# Substitutions in an antibody designed against AlkB

The target is the Fe2OG dioxygenase domain of *Escherichia coli* AlkB: QPDACLINRYAPGAKLSLHQDKDEPDLRAPIVSVSLGLPAIFQFGGLKRNDPLKRLLLEHGDVVVWGGESRLFYHGIQPLKAGFHPLTIDCRYNLTFRQAG

The starting antibody Fv, with heavy (HC) and light (LC) chains each numbered sequentially: VH: EVQLVQSGAEVKKPGASVKVSCKASGYTFTKYYMHWVRQAPGQGLEWIGGIYPKYGKPFYRRKFQGRVTMTADTSTSTVYMELSSLRSEDTAVYYCAREEILYRKVDYWGQGTLVTVSS VL: DVQVTQSPSSLSASVGDRVTITCRSSESLLNDFGISRLSWYLHKPGKAPQLLIYEASIRLSGVPDRFSGSGSGTDFTLTISSLQPEDFATYYCQQTGKDPYTFGQGTKVEIK

Backbone model:
Amino acid sequence: QPDACLINRYAPGAKLSLHQDKDEPDLRAPIVSVSLGLPAIFQFGGLKRNDPLKRLLLEHGDVVVWGGESRLFYHGIQPLKAGFHPLTIDCRYNLTFRQAG
Amino acid sequence: EVQLVQSGAEVKKPGASVKVSCKASGYTFTKYYMHWVRQAPGQGLEWIGGIYPKYGKPFYRRKFQGRVTMTADTSTSTVYMELSSLRSEDTAVYYCAREEILYRKVDYWGQGTLVTVSS
Amino acid sequence: DVQVTQSPSSLSASVGDRVTITCRSSESLLNDFGISRLSWYLHKPGKAPQLLIYEASIRLSGVPDRFSGSGSGTDFTLTISSLQPEDFATYYCQQTGKDPYTFGQGTKVEIK
């Protein structure tokens, strides 16, 4: 079902600016995001860049799914706070599964 | 009701060590950071360090690196701060304080523990 | 480390006065999400510090609305619109946007 996995590493201070995931050919396919390591603050809004943002703490092992209407919500990651996790030591990884083809 | 209850006042000689405890209740202990902050007489607030009890590894202000040890006991919901090689300038009230992670707000504080270092 | 500097260091005021305290950060605290992580505390001798404002302008639940915060980036202000007897205290700003967190040196508000 998913045919691609993107792995992103976040060092302390790393961020992901507010954006939409809209470049895939089939936007009905959901995106599955798995967080590993340091906790991160995930922000998401709506279909417009200036929609009010909500926050969600993503910790090691958390899974978030974007599907249906939420598939195109603007979202991002605030700059990562320095810290420690026993498996990743000093960073966060995000595994993003999607249908790219 | 969130409470942070600290151990009682201590009087120490220069060169000794002190260990202050901070017992938390009324919230999920492993979901919040815990900080230690002190105030010496006539001085402002000074951050010493912190710990995320879930993982147990502290982070210290550089000034205190090598003299401070912070630990957390999740079975008793208690954080400890030990400061060694005490000097007279370490005389201060020491506070533990909880940080809510999502908004990085340090919203609940312990009552403070006076540590007096005198010869 | 990010330095945060308060002004003034002390002030004298009467009950009912409007009081303004400023905090300036050596680096911008504004992130890509429009958030400046700057907190204000009230501290009285013998008491624990009390959080008043977080994220520059958000009043903590239960804090009276005479307390307000403003500013973004490097320049921040705490305003007490009508000073009450219980407001005579030392006020601290703290930045929590960058590691390590740092406090301002404090502003003592004394009764005239």

All structures and binding outcomes here are computed predictions, not laboratory measurements.

## 1. What happens with tyrosine in place of both HC Arg104 and LC Phe33?

The design ranks higher and becomes the baseline. In CDR-H3, HC Tyr104 trades a hydrogen bond to the backbone of AlkB's Pro79 for packing against its Ile41 and Lys81. In CDR-L1, LC Tyr33 keeps the ring's contacts, reaches target Leu53 and adds hydrogen bonds to the backbone of target Leu16 and Ile77. Either substitution could explain the gain.

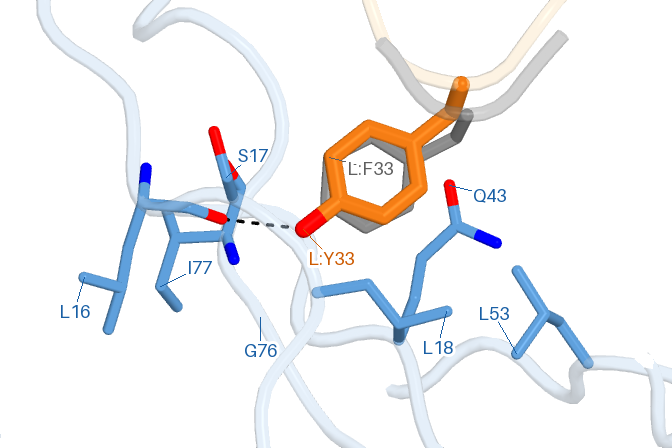
Tyrosine (orange) in place of LC Phe33 (gray), with target residues including Leu16, Leu18 and Ile77 in blue. Throughout, dashed lines are the polar contacts of just the one model drawn; the text goes by what most predictions agree on, which may be fewer bonds.

## 2. What about arginine in place of HC Lys54 and tyrosine in place of LC Arg37?

The pair is predicted to be neutral, so the baseline stays. HC Arg54 preserves the salt bridge to target Glu59, while LC Tyr37 replaces a like charge near target Arg55 with a hydrogen bond. Contacts lost by HC Lys31 and HC Tyr55 may offset that relief.

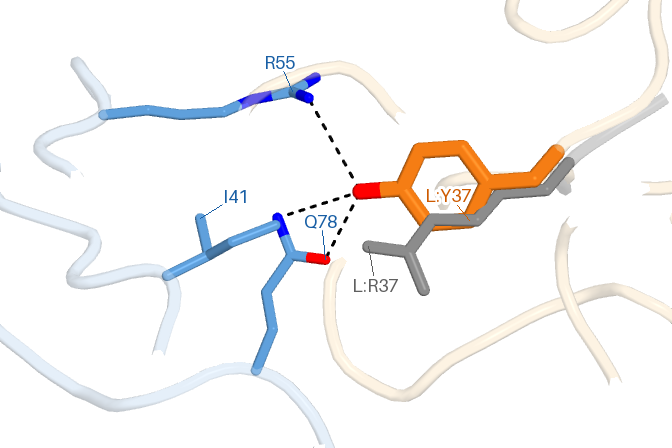
Tyrosine in place of LC Arg37, near target Arg55 and Gln78.

## 3. How do leucine in place of HC Tyr52 and arginine in place of HC Lys54 fare?

They rank about level with the baseline and are not kept. In CDR-H2, leucine gives up a hydrogen bond to target Glu59 while arginine maintains the salt bridge, suggesting that the hydrogen bond is dispensable.

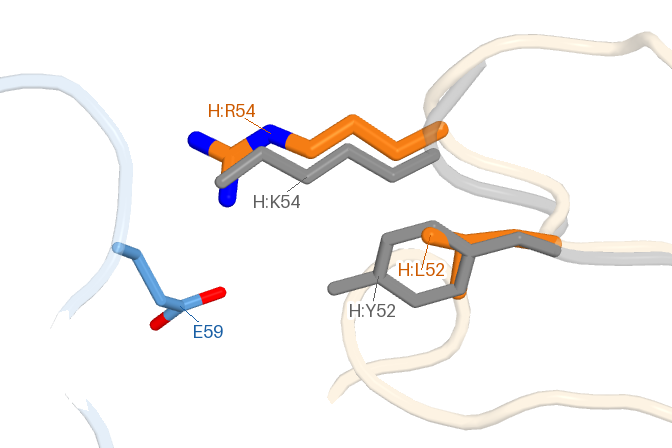
Leucine and arginine in place of HC Tyr52 and Lys54, near target Glu59.

## 4. What comes of glutamate in place of HC Tyr33 and tyrosine in place of LC Arg37?

This step is predicted to boost binding, and both substitutions carry forward. In CDR-H1, packing against target Lys81 becomes a salt bridge. LC Tyr37 hydrogen-bonds to target Arg55 and Gln78, again removing the like charge. Both changes plausibly suit these positively charged patches.

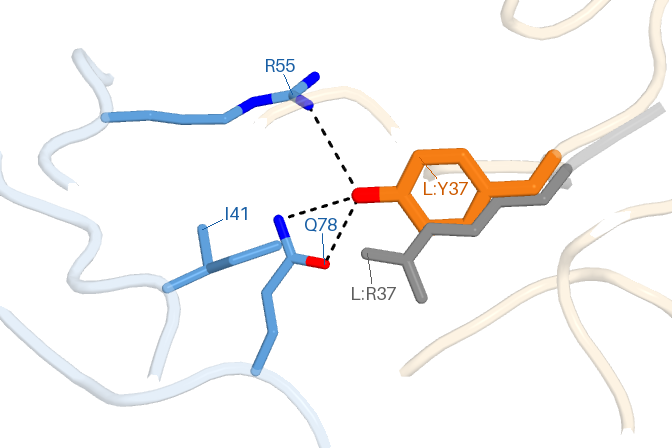
Tyrosine in place of LC Arg37, with target Ile41, Arg55 and Gln78.

## 5. What about lysine in place of HC Tyr52, isoleucine in place of LC Tyr33 and glutamine in place of LC Ile35?

The design ranks far lower and is dropped. LC Ile33 retains only target Gln43 and Leu53 from the tyrosine's broad footprint, losing both backbone hydrogen bonds. New hydrogen bonds from the lysine to target Ala82, and from the glutamine to target Gln43 and Gln78, apparently cannot compensate.

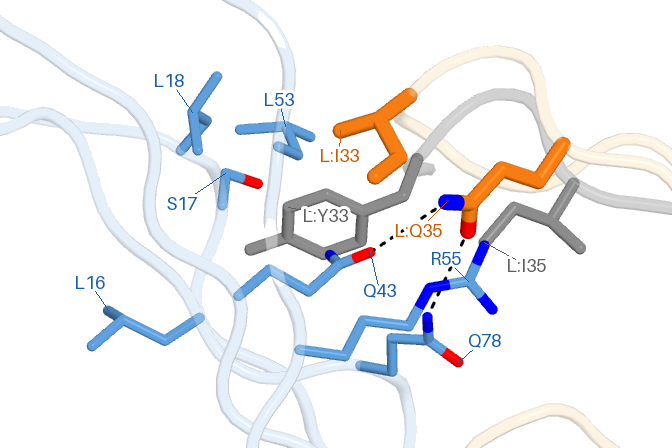
Isoleucine and glutamine in place of LC Tyr33 and Ile35, near target Gln43, Leu53 and Gln78.

## 6. How do proline, arginine and leucine fare in place of HC Glu33, Tyr52 and Tyr55, respectively?

Together they are predicted to be harmful, and the baseline holds. Arginine forms a salt bridge with target Glu59, but HC Lys54 loses its own, and leucine misses target Phe84. Perhaps more costly, target Lys81 loses its salt bridges to both HC Glu33 and HC Glu99.

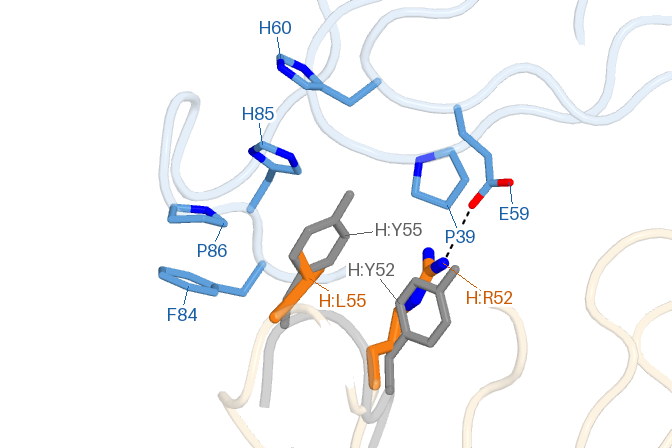
Arginine and leucine in place of HC Tyr52 and Tyr55, near target Glu59, Phe84 and His85.

## 7. What follows from tyrosine in place of HC Glu33, arginine in place of HC Tyr104 and phenylalanine in place of LC Tyr33?

These reversions are predicted to diminish binding and are discarded. Target Lys81 loses both salt bridges and its packing against HC Tyr104. LC Phe33 preserves the ring's contacts but has no hydroxyl to offer the target backbone.

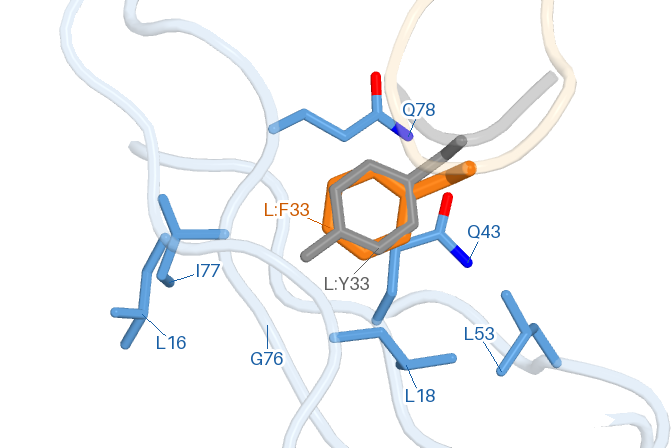
Phenylalanine in place of LC Tyr33, near target Leu16 and Ile77.

## 8. What do isoleucine in place of HC Lys57 and tryptophan in place of LC Asp32 do?

By the model, this design is much less likely to bind, so the baseline stands. Isoleucine extends its position's packing from target Phe84 to His85 and Pro86. Tryptophan still touches target Lys15 but forfeits the salt bridge, hinting that charge matters more than bulk there.

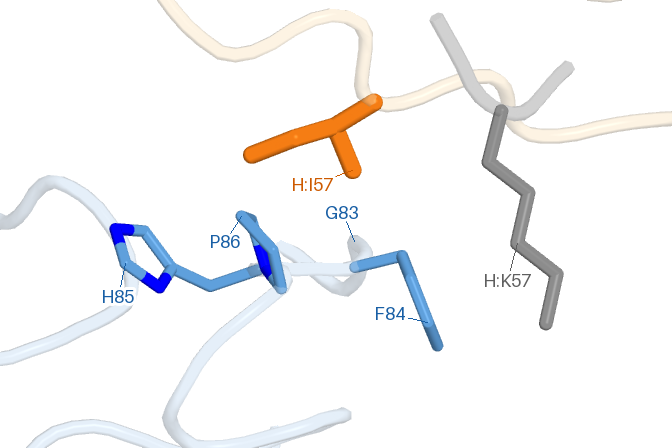
Isoleucine in place of HC Lys57, beside target Phe84, His85 and Pro86.

## 9. What about leucine in place of HC Tyr52, aspartate in place of HC Glu100 and alanine in place of LC Leu60?

The trio is predicted to be beneficial and becomes the baseline. Leucine exchanges the hydrogen bond to target Glu59 for hydrophobic contact with target Phe84. HC Ile101 gains target Pro39, while HC Lys54 loses its salt bridge. The other two substituted positions make no lasting target contact, and leucine was part of a neutral pair in step 3, so the source of the gain is unclear.

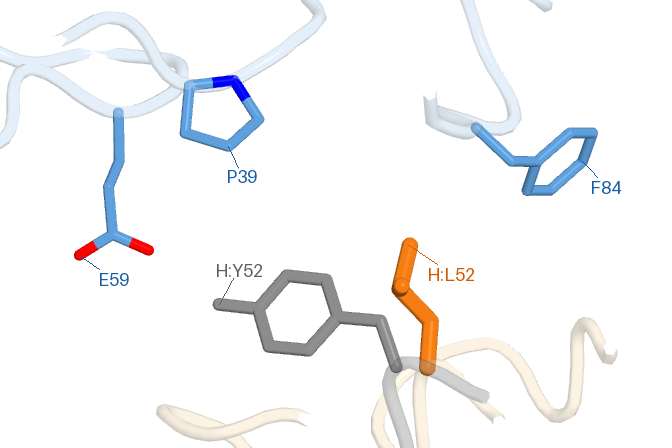
Leucine in place of HC Tyr52, near target Pro39, Glu59 and Phe84.

## 10. How do tyrosine in place of HC Leu52 and serine in place of HC Tyr103 compare?

They rank lower and are set aside. Tyrosine recovers its hydrogen bond to target Glu59 but leaves Phe84. The small serine scarcely reaches target Arg55, which also loses its packing against HC Leu102, so uncovering that arginine may be costly.

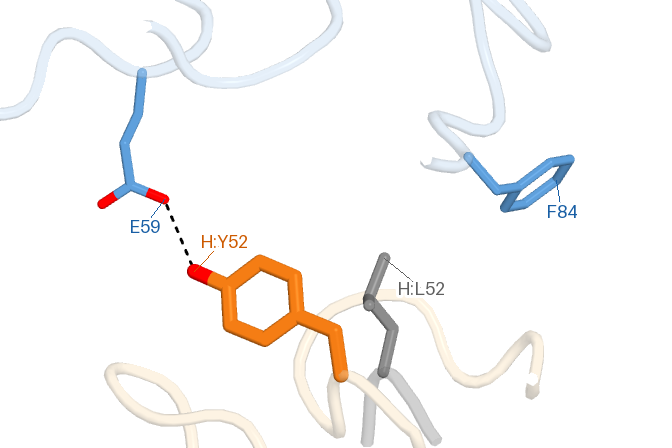
Tyrosine in place of HC Leu52, near target Glu59 and Phe84.

## 11. What happens with aspartate in place of HC Tyr104, tyrosine in place of LC Asp32 and threonine in place of LC Tyr33?

The combination is predicted to be strongly deleterious and is dropped. It removes two well-packed rings and the salt bridge to target Lys15. The model cannot place this antibody reliably, so its new contacts are unknown.

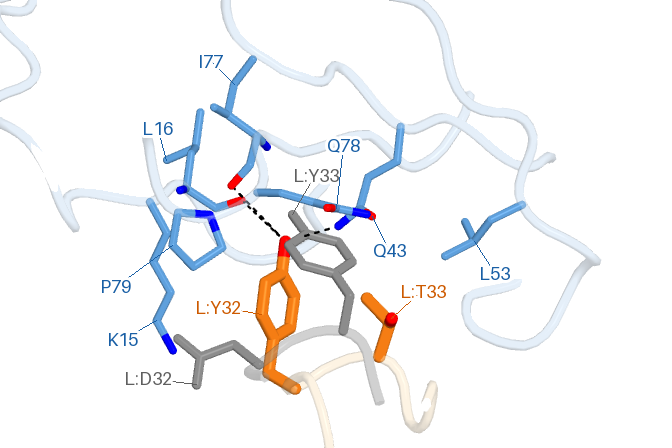
Tyrosine and threonine in place of LC Asp32 and Tyr33, with target Lys15, Leu16 and Ile77.

## 12. What comes of isoleucine in place of HC Tyr55 and glutamate in place of HC Tyr104?

The design ranks far lower, leaving the baseline unchanged. Isoleucine loses target Pro86 and the hydrogen bond to target His85. Glutamate only grazes target Ile41 and forms no salt bridge with Lys81, suggesting that this position needs packing more than charge.

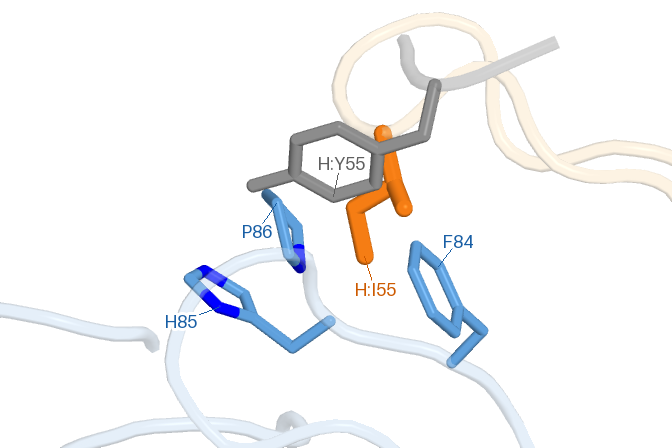
Isoleucine in place of HC Tyr55, beside target Phe84, His85 and Pro86.

## 13. What about aspartate in place of both HC Glu33 and LC Glu55, with glutamate in place of LC Ile35?

This step is predicted to diminish binding and is not kept. Both aspartates maintain their salt bridges, to target Lys81 and Arg55 respectively, and LC Glu35 adds another to Arg55 where isoleucine hardly touched. LC Asn31 loses a hydrogen bond to target Gln78, but the contacts do not readily explain the result.

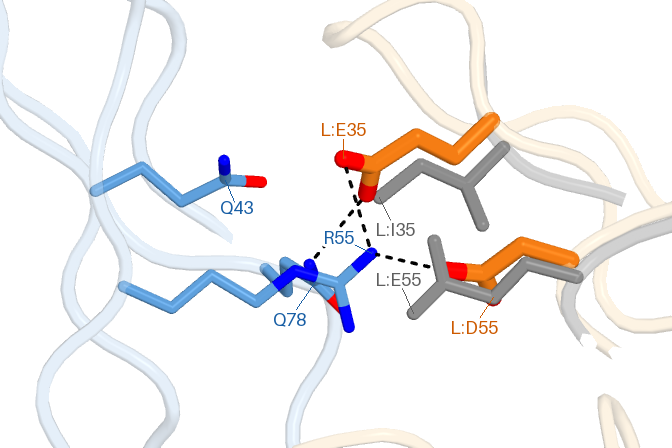
Glutamate and aspartate in place of LC Ile35 and Glu55, near target Arg55 and Gln78.

## 14. How do glutamate in place of HC Asp100 and arginine in place of HC Tyr104 fare?

They are predicted to be very harmful, and the baseline stays. Neither acid at HC position 100 holds a target contact. Arginine regains the backbone of target Pro79 but abandons packing against Ile41 and Lys81, a plausible cost, though an indirect effect of the acid remains possible.

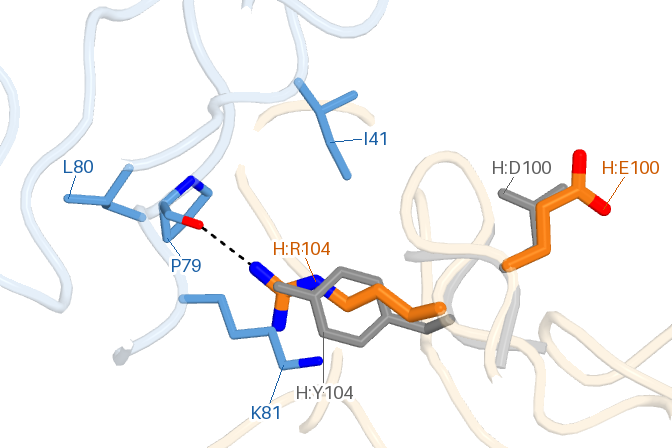
Glutamate and arginine in place of HC Asp100 and Tyr104, with target Ile41, Pro79 and Lys81.

## 15. What do phenylalanine in place of LC Tyr33 and asparagine in place of LC Ser36 do?

The model finds this design less likely to bind, and it is discarded. LC position 36 has no steady target contact before or after. Phenylalanine loses target Leu53 and both backbone hydrogen bonds, which points to the missing hydroxyl.

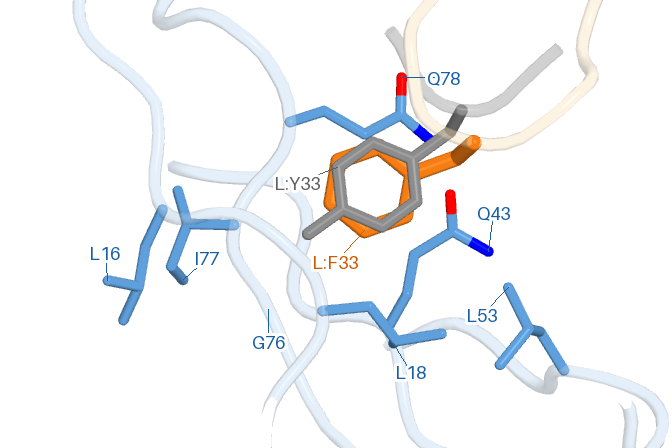
Phenylalanine in place of LC Tyr33, with target Leu16, Leu53 and Ile77.

## 16. What follows from tyrosine in place of HC Glu33 and phenylalanine in place of LC Tyr33?

The pair ranks far lower and is dropped. Both rings pack against AlkB, but a salt bridge to its Lys81 and the hydrogen bonds to its Leu16 and Ile77 disappear. CDR-H3 also sheds some packing, which may add to the cost.

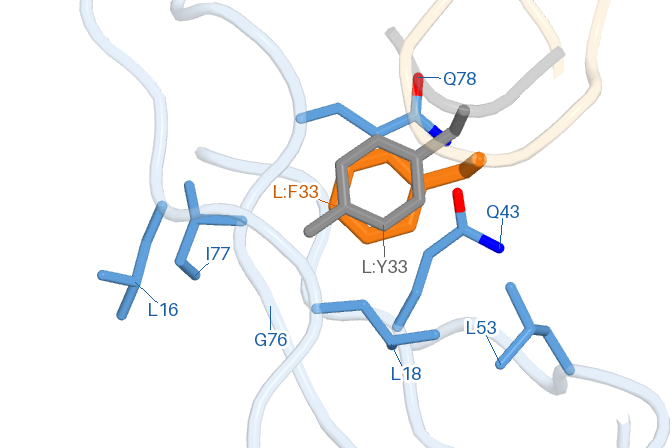
Phenylalanine in place of LC Tyr33, among target Leu16, Leu18 and Ile77.

## 17. What about tryptophan in place of HC Glu33, leucine in place of LC Tyr37 and aspartate in place of LC Glu55?

These substitutions are predicted to diminish binding sharply, so the baseline holds. They remove polar partners of target Lys81 and Gln78 and shorten the acid facing target Arg55. No trustworthy arrangement of the complex emerges to show which matters most.

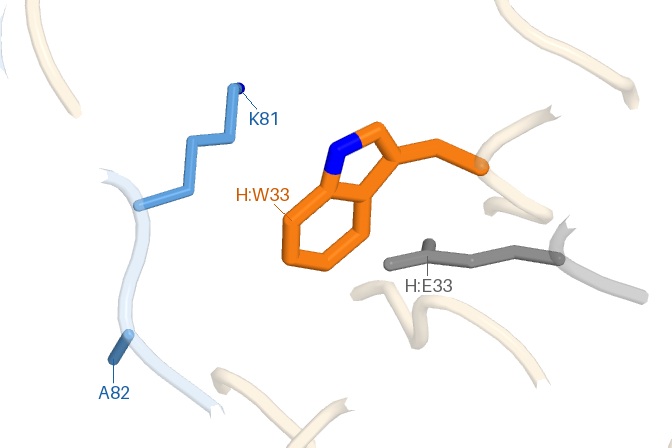
Tryptophan in place of HC Glu33, with target Lys81 and Ala82.

## 18. How do alanine in place of HC Glu33 and phenylalanine in place of LC Tyr33 compare?

They rank far lower and are not kept. Alanine cannot pair with target Lys81, and phenylalanine again lacks the backbone hydrogen bonds. HC Tyr55 also shifts from target Phe84, His85 and Pro86 toward Pro39 and Glu59.

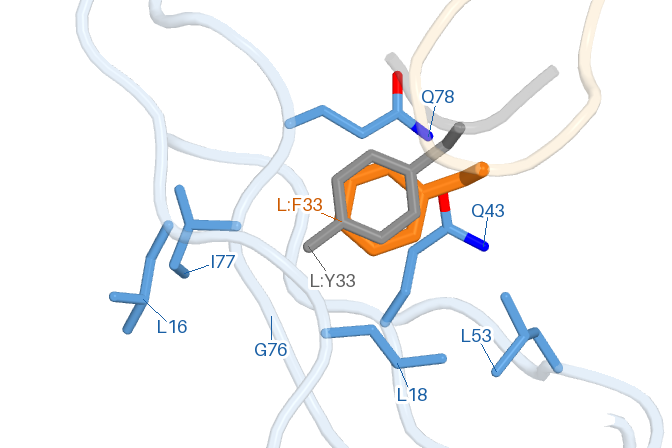
Phenylalanine in place of LC Tyr33, beside target Leu16, Ile77 and Gln78.

## What does AlkB want from a binder?

The best design overall comes from step 9: VH: EVQLVQSGAEVKKPGASVKVSCKASGYTFTKYEMHWVRQAPGQGLEWIGGILPKYGKPFYRRKFQGRVTMTADTSTSTVYMELSSLRSEDTAVYYCAREDILYYKVDYWGQGTLVTVSS VL: DVQVTQSPSSLSASVGDRVTITCRSSESLLNDYGISYLSWYLHKPGKAPQLLIYEASIRASGVPDRFSGSGSGTDFTLTISSLQPEDFATYYCQQTGKDPYTFGQGTKVEIK

It carries HC Glu33, Leu52, Asp100 and Tyr104, with LC Tyr33, Tyr37 and Ala60. It ranks far higher than the start, and its interface is predicted with moderate confidence.

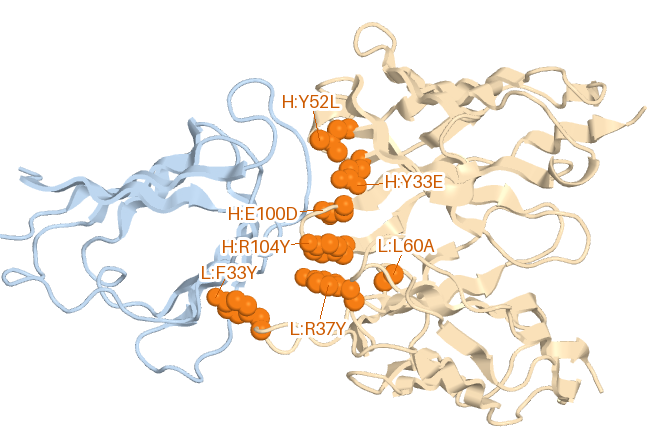
The final complex, with AlkB pale blue, the antibody pale orange and substituted side chains as orange spheres.

Because substitutions always come in groups, individual preferences are inferences. The predictions favor acids facing AlkB's positive charges: HC Glu33 and Glu99 at Lys81, LC Asp32 at Lys15, and LC Glu55 at Arg55, with uncharged LC Tyr37 nearby.

They also favor tyrosine at LC 33, for packing plus backbone hydrogen bonds, and at HC 104, to cover target Ile41 and Lys81. Hydrophobic and aromatic side chains complete the interface, with HC Ile101, Leu102 and Tyr103 along the target's Arg55–Leu57 strand, and HC Leu52 and Tyr55 against its Phe84 loop.

The predictions disfavor designs that put a charge at HC 104, remove the acid from HC 33 or LC 32, shrink HC Tyr55 or Tyr103, or replace LC Tyr33, even with phenylalanine.